Engineer: The target is a Rieske domain-containing protein from an unclassified Bacteroidota, possibly a single domain of it, with this sequence: MGIKLDAKYYFHKFVSKIMKRINTIFLLVALFSIFACTKDNPVDEIIPYANVNFTINPASIQYDNLNIVGNFAYVTGGYRGIILYHASLNEYKAFERTSPYDFPNDFECRVKVDESGLIAVDECSGSKYILLDGSPFEGPATLPLKQYNAVFDGVNLHVFN

The starting design is a 63-residue minibinder: QYYPDYNEQQQQQLQQELQQAQQQYNQKHGKAASGKDDDEEFDKFDRQVQQRMQQQQQRRRRQ

Co-folded model of the target and the binder:
């Protein structure tokens, strides 16, 4: 009687400890997954959503300027237009042209690429953005340009959100 | 402002119309706008495209 009762007591206590540790591990993993999956960009809340889903071939005659690293093109789409930028060998960027600083107070302000080909300028505010990553570096703007996903598969550039 | 009230199928149809407009620009000029001299001409074109899309939306709301 005593040995069997002691064994059942320790087994139940041992299982309870293991289940508490397993539950704690699940809670920690769940917390980590929630934090790891969050990417908030404040500019996405300022500029209205526009569905973006198109494909181009940078080697085609119509887009062959984009085949050169450091070159860009203006295209329709997004809220008020998109800049496509060839950032590195297999990396393109797609920026919303709506100024995140001037919107919504001045709806007509758009960024455009300056003579260097490296900088987008908002001529309404004087803000300047680096085309490599869309970050502001001069002027009153503090938020980066809104970006769309730009995926190059070696042949086609797919731009989407 | 184009897109706030459109459902997913209407937004896909709008994307196709924007791609067709882009092709019209490229055919007229030989290529996509890609230089400092092109930005003013492209922006005039894109504004006309946006005005046509807004007029179509207003006609659908009247129906």

Where do the two meet?

Analyst: The site includes the target's strand residues N53, F54 and F72 to V75, and its helical D64 and N65. Loops contribute Y49 to V52, I61 to Y63, T76 to R80, and a charged group that includes R97, R110, K112 and E115. The binder covers this surface with two helices and the loop between them. Every structure and binding effect here is a computed estimate that experiments would have to confirm.

Engineer: Each round is compared with the working design, the best so far. The first replacement is A32→P, in the binder's connecting loop, where alanine shares a backbone hydrogen bond with the target's Q62 and rests against its Y63. Would proline help or hurt the interaction?

Analyst: It is predicted to hurt, badly. The variant has no reliable placement on the target. Proline lacks an amide hydrogen and restricts the backbone, so it probably disturbs the loop shape that pairs with Q62.

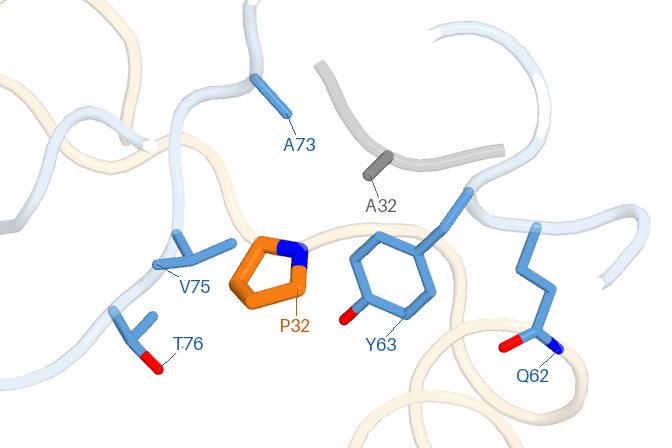
A32→P overlaid on the earlier design's pose near target Q62 and Y63, with the old side chain gray, the new one orange and target residues blue. Here and below, any dashes link polar atoms that lie close in one sampled model; the discussion ignores those that don't recur across predictions.

Engineer: In the binder's second helix, R47 forms a salt bridge with the target's E108 but also sits near its positive R110. Does R47→M reduce affinity?

Analyst: No, predicted affinity stays about the same, and we keep arginine. Methionine makes no lasting contact with the target. Removing the charge gives up an attraction and a repulsion together, and they may roughly cancel.

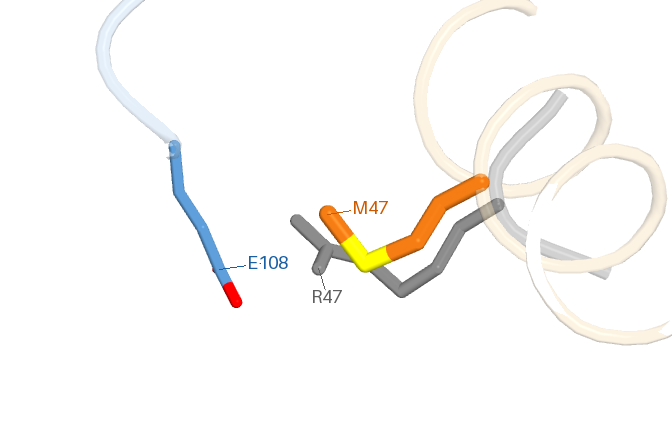
R47→M shown with target E108.

Engineer: D39, in the same helix, lies against the target's Y74 and pairs with its K112. Does D39→A give better affinity than the working design has?

Analyst: No, far poorer predicted affinity, and the binder's position becomes uncertain. Alanine has no charge to offer K112 and less surface for Y74, which plausibly explains the loss.

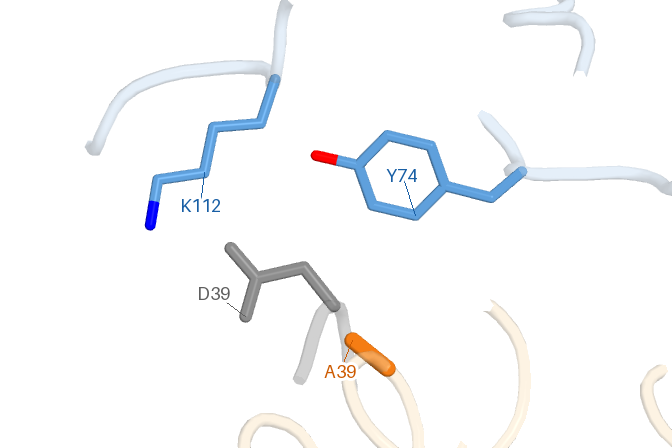
D39→A overlaid on the earlier design's pose, with target Y74 and K112.

Engineer: One turn along, the binder's D43 forms salt bridges with target R97 and R110. Is D43→E enhancing, neutral or detrimental?

Analyst: Strongly detrimental in the predictions, with no dependable bound arrangement. The charge is unchanged, so geometry is the likely issue. An extra methylene may carry the carboxylate beyond the spot where it can engage both arginines.

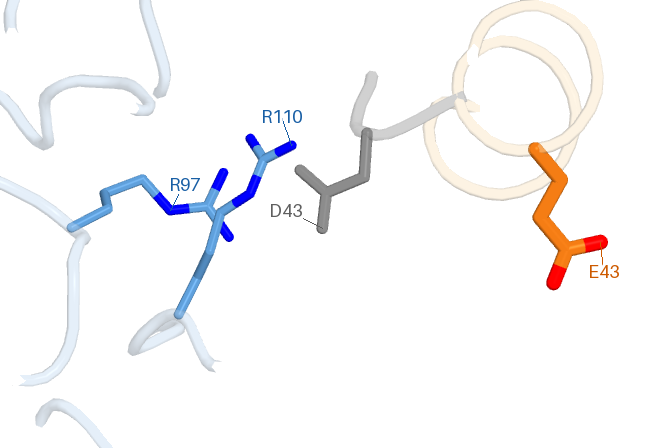
D43→E overlaid on the earlier design's pose, with target R97 and R110.

Engineer: In the binder's first helix, Q22 rests on the target's V75 and hydrogen-bonds to the backbone of its T76. Is Q22→T a stronger or weaker binder?

Analyst: Much weaker, as modelled, and it does not settle convincingly on the target. Threonine can form hydrogen bonds, but it is probably too short to reach that backbone from the helix.

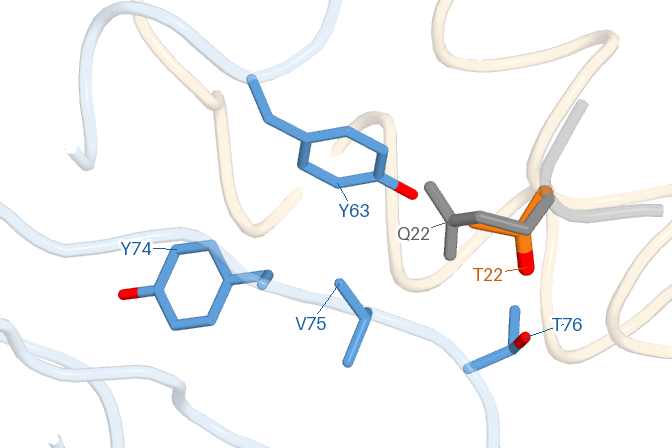
Q22→T overlaid on the earlier design's pose, with target Y63, Y74, V75 and T76.

Engineer: Q24 is also in the first helix and has no lasting contact with the target. Does Q24→E impair binding?

Analyst: No, it improves predicted binding, so E24 enters the working design. The glutamate makes no lasting contact either, so the contacts do not explain the gain. An effect on the helix or on overall charge is possible, but speculative.

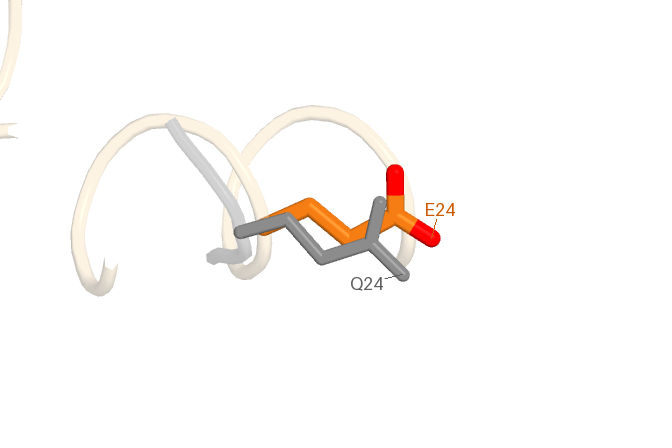
Q24→E, with no target residue near enough to draw.

Engineer: In this updated design, D43 still bridges target R97 and R110, and it also lies against R110 and makes a backbone hydrogen bond with it. Would D43→T help or hurt?

Analyst: Hurt, by a large predicted margin, leaving no trustworthy complex. Threonine is compact but neutral, whereas glutamate is charged but longer. Together they suggest that these arginines need both the charge and the short reach of aspartate.

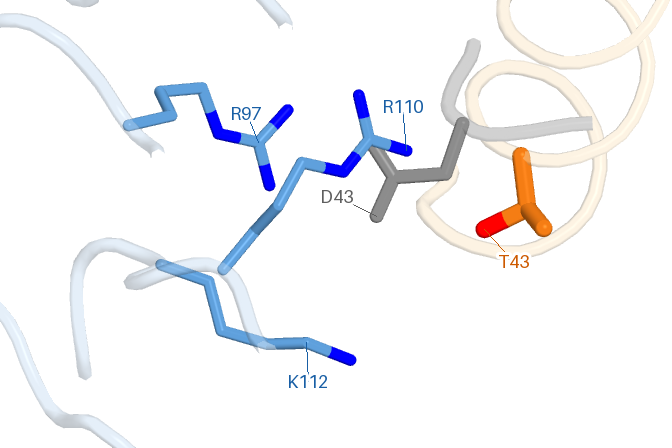
D43→T overlaid on the earlier design's pose, with target R97, R110 and K112.

Engineer: The binder's loop residue K31 leans on the target's Q62 and forms a salt bridge with its D64. Does K31→R reduce affinity?

Analyst: No, computed affinity is essentially unchanged, and lysine stays. Arginine keeps the same contacts with Q62 and D64. Either long, positive side chain appears able to do this job.

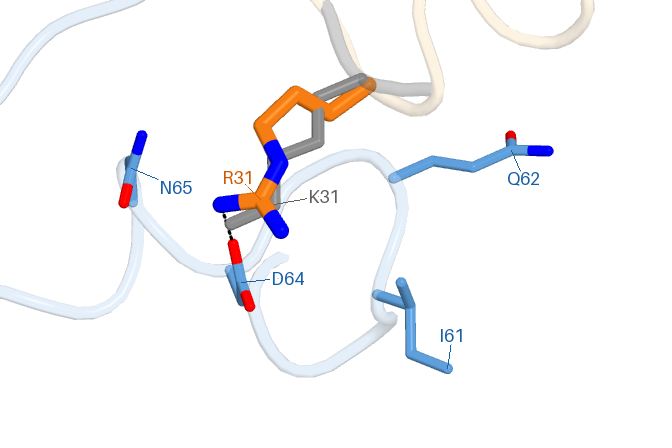
K31→R shown with target I61, Q62, D64 and N65.

Engineer: This round combines S34→G and D46→Q. The binder's S34, in the loop, touches and hydrogen-bonds to target N65, while its D46, in the second helix, pairs with target R110. Does the combination give better affinity?

Analyst: No, much poorer affinity is expected, and the binding arrangement is unresolved. Glycine removes the hydroxyl and may loosen the loop, while glutamine removes the charge facing R110. Either could be responsible, and this round cannot separate them.

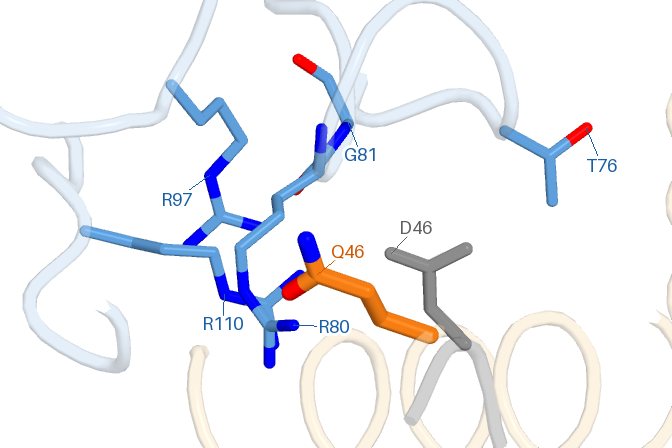
D46→Q overlaid on the earlier design's pose, with target residues including R80, R97 and R110.

Engineer: Q11, early in the binder's first helix, only brushes the target's Y49 and N51. How would you classify Q11→Y?

Analyst: Severely detrimental, according to the prediction, with no well-defined docking. Such light contacts do not readily explain so large a loss. The rigid aromatic ring may simply be too bulky beside that target loop.

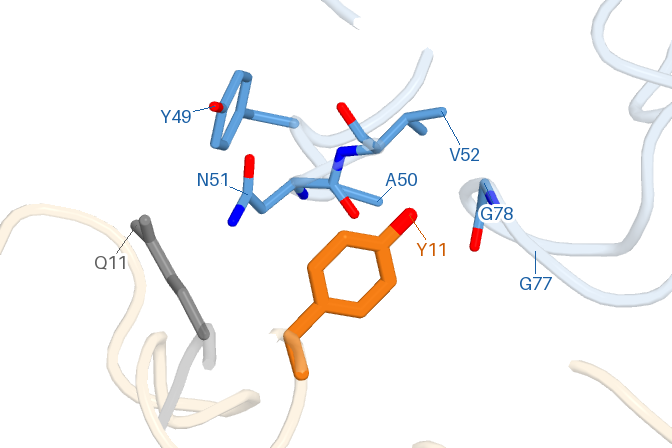
Q11→Y overlaid on the earlier design's pose, with target Y49 to V52, G77 and G78.

Engineer: Now D46→G on its own, at the binder aspartate that pairs with target R110. Stronger or weaker?

Analyst: Predicted to be far weaker, again without a reliable placement. Glycine cannot form the salt bridge and also tends to destabilize helices. Lost charge would fit both this result and the earlier one containing glutamine, though neither proves it is the cause.

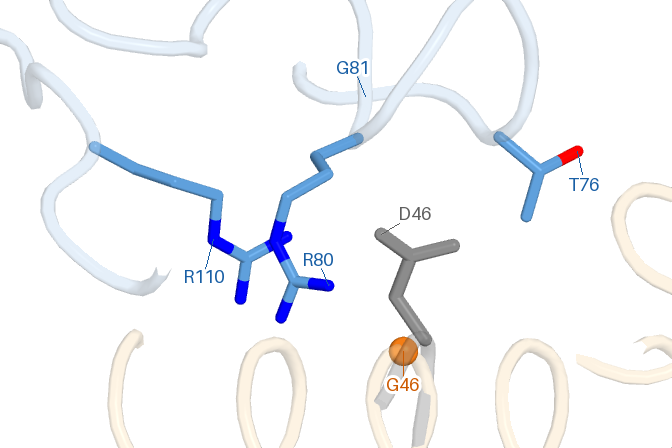
D46→G overlaid on the earlier design's pose, with target T76, R80, G81 and R110.

Engineer: Y2→N and Q22→S come together. The binder's Y2, in its opening loop, has no steady partner on the target, and Q22 still meets target V75 and the T76 backbone. Do they impair binding?

Analyst: Yes, modelled binding is heavily impaired, and the complex is poorly defined. Serine, like threonine, probably falls short of T76. That makes position 22 the natural suspect, although Y2→N may contribute.

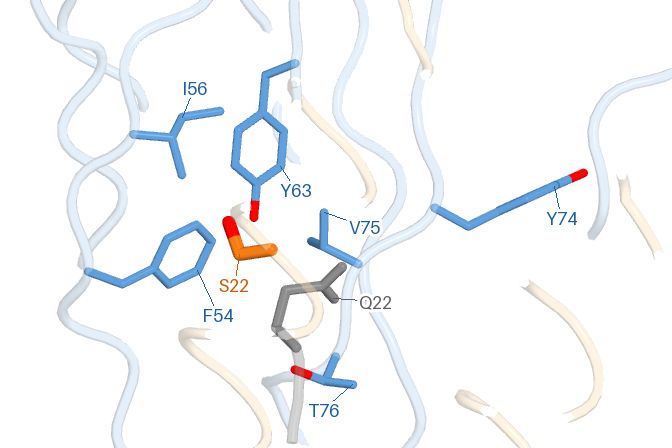
Q22→S overlaid on the earlier design's pose, with target residues including Y63, V75 and T76.

Engineer: Consider Q15→D with F45→T. In the binder's first helix, Q15 lies against target V52 and N53 and hydrogen-bonds to the N53 backbone. In the second, F45 just grazes target T76. Would they help or hurt?

Analyst: They are predicted to hurt greatly. D15 only skims N51 and N53, and T45 has no lasting target contact. Elsewhere, binder D39 gains salt bridges with target R97 and K112, but binder K36 and D46 lose theirs with E115 and R110. Aspartate is shorter than glutamine and lacks its amide donor, and losing phenylalanine might alter how the helices sit. The blame cannot be assigned to either alone.

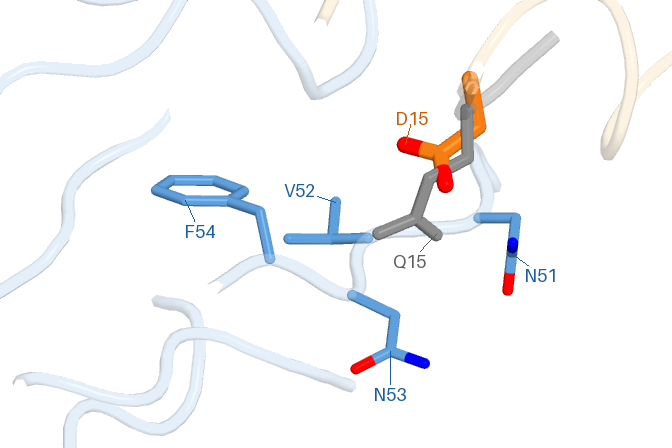
Q15→D shown with target N51, V52, N53 and F54.

Engineer: Back at the binder's K31, which contacts target Q62 and pairs with D64, does K31→N reduce affinity?

Analyst: Yes, the predicted drop is steep, and no convincing bound position emerges. Asparagine is short and neutral. Since arginine is tolerated, the position seems to need length and positive charge to reach D64.

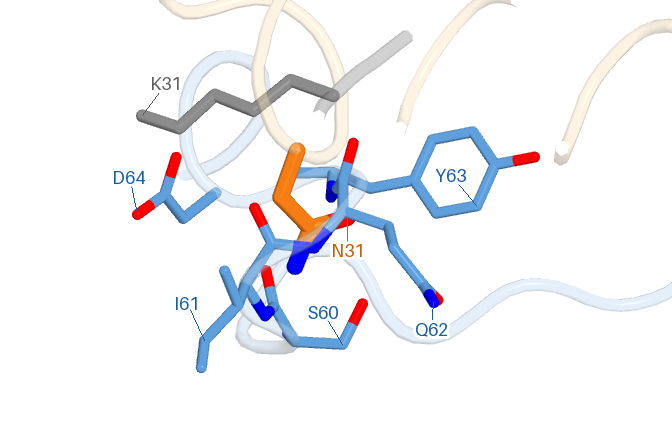
K31→N overlaid on the earlier design's pose, with target S60 to D64.

Engineer: Next come D39→E and Q50→H, both in the binder's second helix. In the working design, D39 rests against target Y74 without a steady salt bridge, and Q50 lightly touches target Y79 and R80. Does this give better affinity?

Analyst: Yes, better predicted affinity, and both replacements join E24 in the working design. E39 keeps the contact with Y74, adds a hydrogen bond to it, and lies against K112 with a salt bridge. H50 still only grazes Y79 and R80. The longer acid plausibly reaches partners that aspartate holds inconsistently and alanine cannot engage, but its share of the gain is not isolated. The same lengthening is unfavorable at position 43, so even a conservative replacement depends on its surroundings.

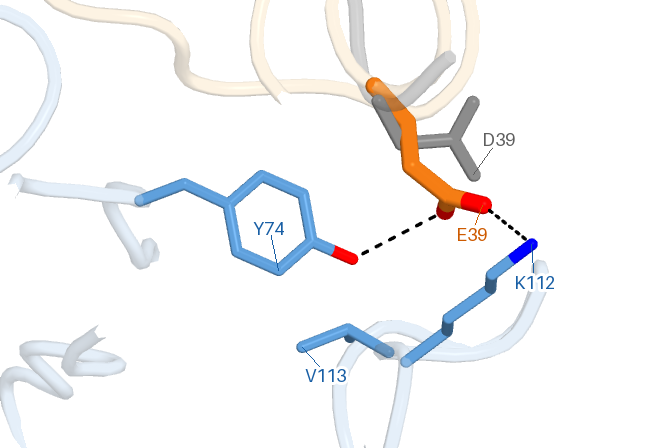
D39→E shown with target Y74, K112 and V113.

Engineer: E17→L and Q23→E change first-helix residues that have no lasting target contacts. Enhancing, neutral or detrimental?

Analyst: Markedly detrimental, as computed. Neither new residue makes a steady contact. Binder K31 loses its contact with target Q62, D43 settles against R110, and R47 comes near the like-charged R80. Those shifts hint at an indirect change in fit, but they do not clearly explain the loss or identify which replacement causes it.

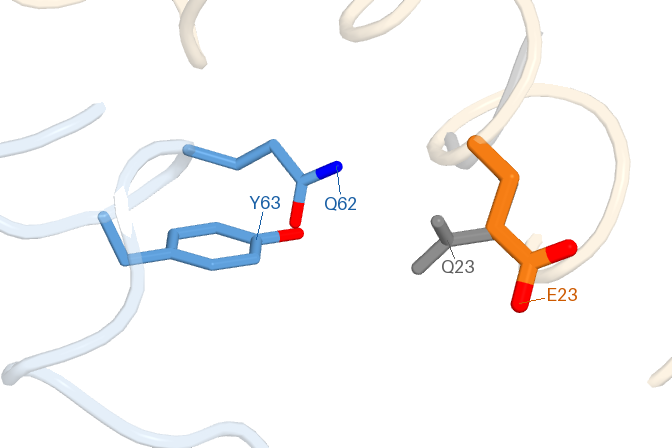
Q23→E shown with target Q62 and Y63.

Engineer: The binder's E8, near the start of the first helix, does not engage the target. Is E8→Q stronger or weaker?

Analyst: Neither, it is predicted to be about on par, and we retain glutamate. Glutamine also stays clear of the target, so the charge here seems to matter little.

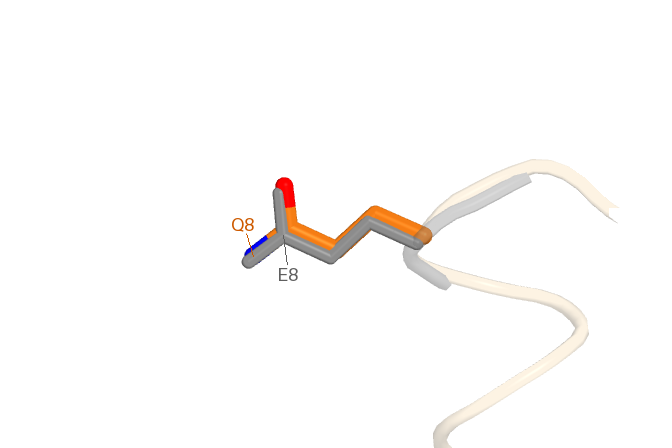
E8→Q, with no target residue close enough to show.

Engineer: L14, in that helix, also lacks a steady target contact. Does L14→I impair binding?

Analyst: No, predicted binding is left intact, and leucine remains. Isoleucine makes no lasting contact either, and its similar size and hydrophobicity probably change little.

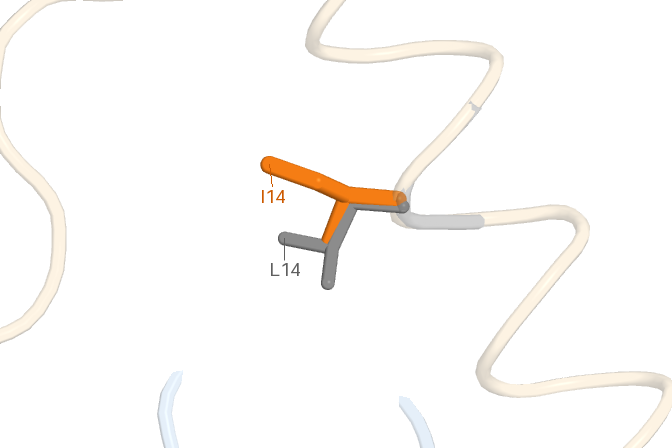
L14→I, with no target residue within drawing range.

Engineer: Which design comes out best overall?

Analyst: The one carrying Q24→E, D39→E and Q50→H. It is predicted to bind far better than the start, with a confidently modelled interface. Its sequence is: QYYPDYNEQQQQQLQQELQQAQQEYNQKHGKAASGKDDEEEFDKFDRQVHQRMQQQQQRRRRQ

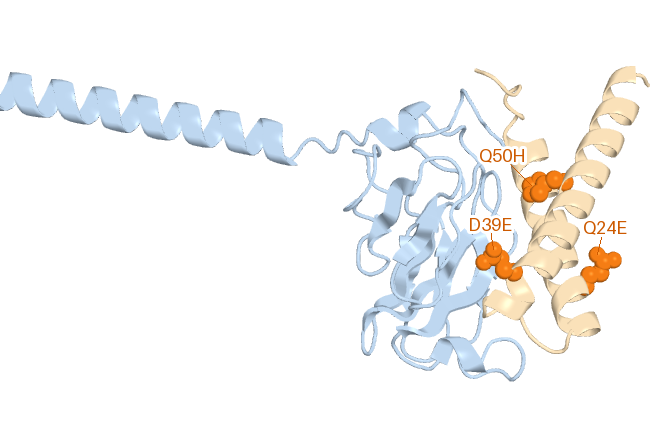
The whole final complex, with the target pale blue, the binder pale orange and side chains that differ from the start as orange spheres.

Engineer: What does this target want from a binder?

Analyst: The predictions favor acids of suitable length facing its basic patch: glutamate at binder position 39 for Y74 and K112, aspartate at 43 for R97 and R110, and aspartate at 46 for R110. Along the first helix, they favor glutamine reaching the target's backbone, with binder Q22 at T76 and, on less direct evidence, Q15 at N53 and Q11 at N51.

In the connecting loop, they favor lysine or arginine at 31 for the target's D64, and alanine at 32 for backbone pairing with Q62. The binder's L18, Q19, N26, A33 and F42 also support the modelled interface, though they are never varied, and its S34 is changed only in combination. E24 is favored without an evident contact.

The predictions argue against proline at 32, a bulky ring at 11, short side chains at 22 or 31, a longer acid at 43, and removing the acids at 39, 43 or 46. Positions 8, 14 and 47 tolerate the replacements tried, but the combined change at 17 and 23 warns that residues without target contacts can still matter.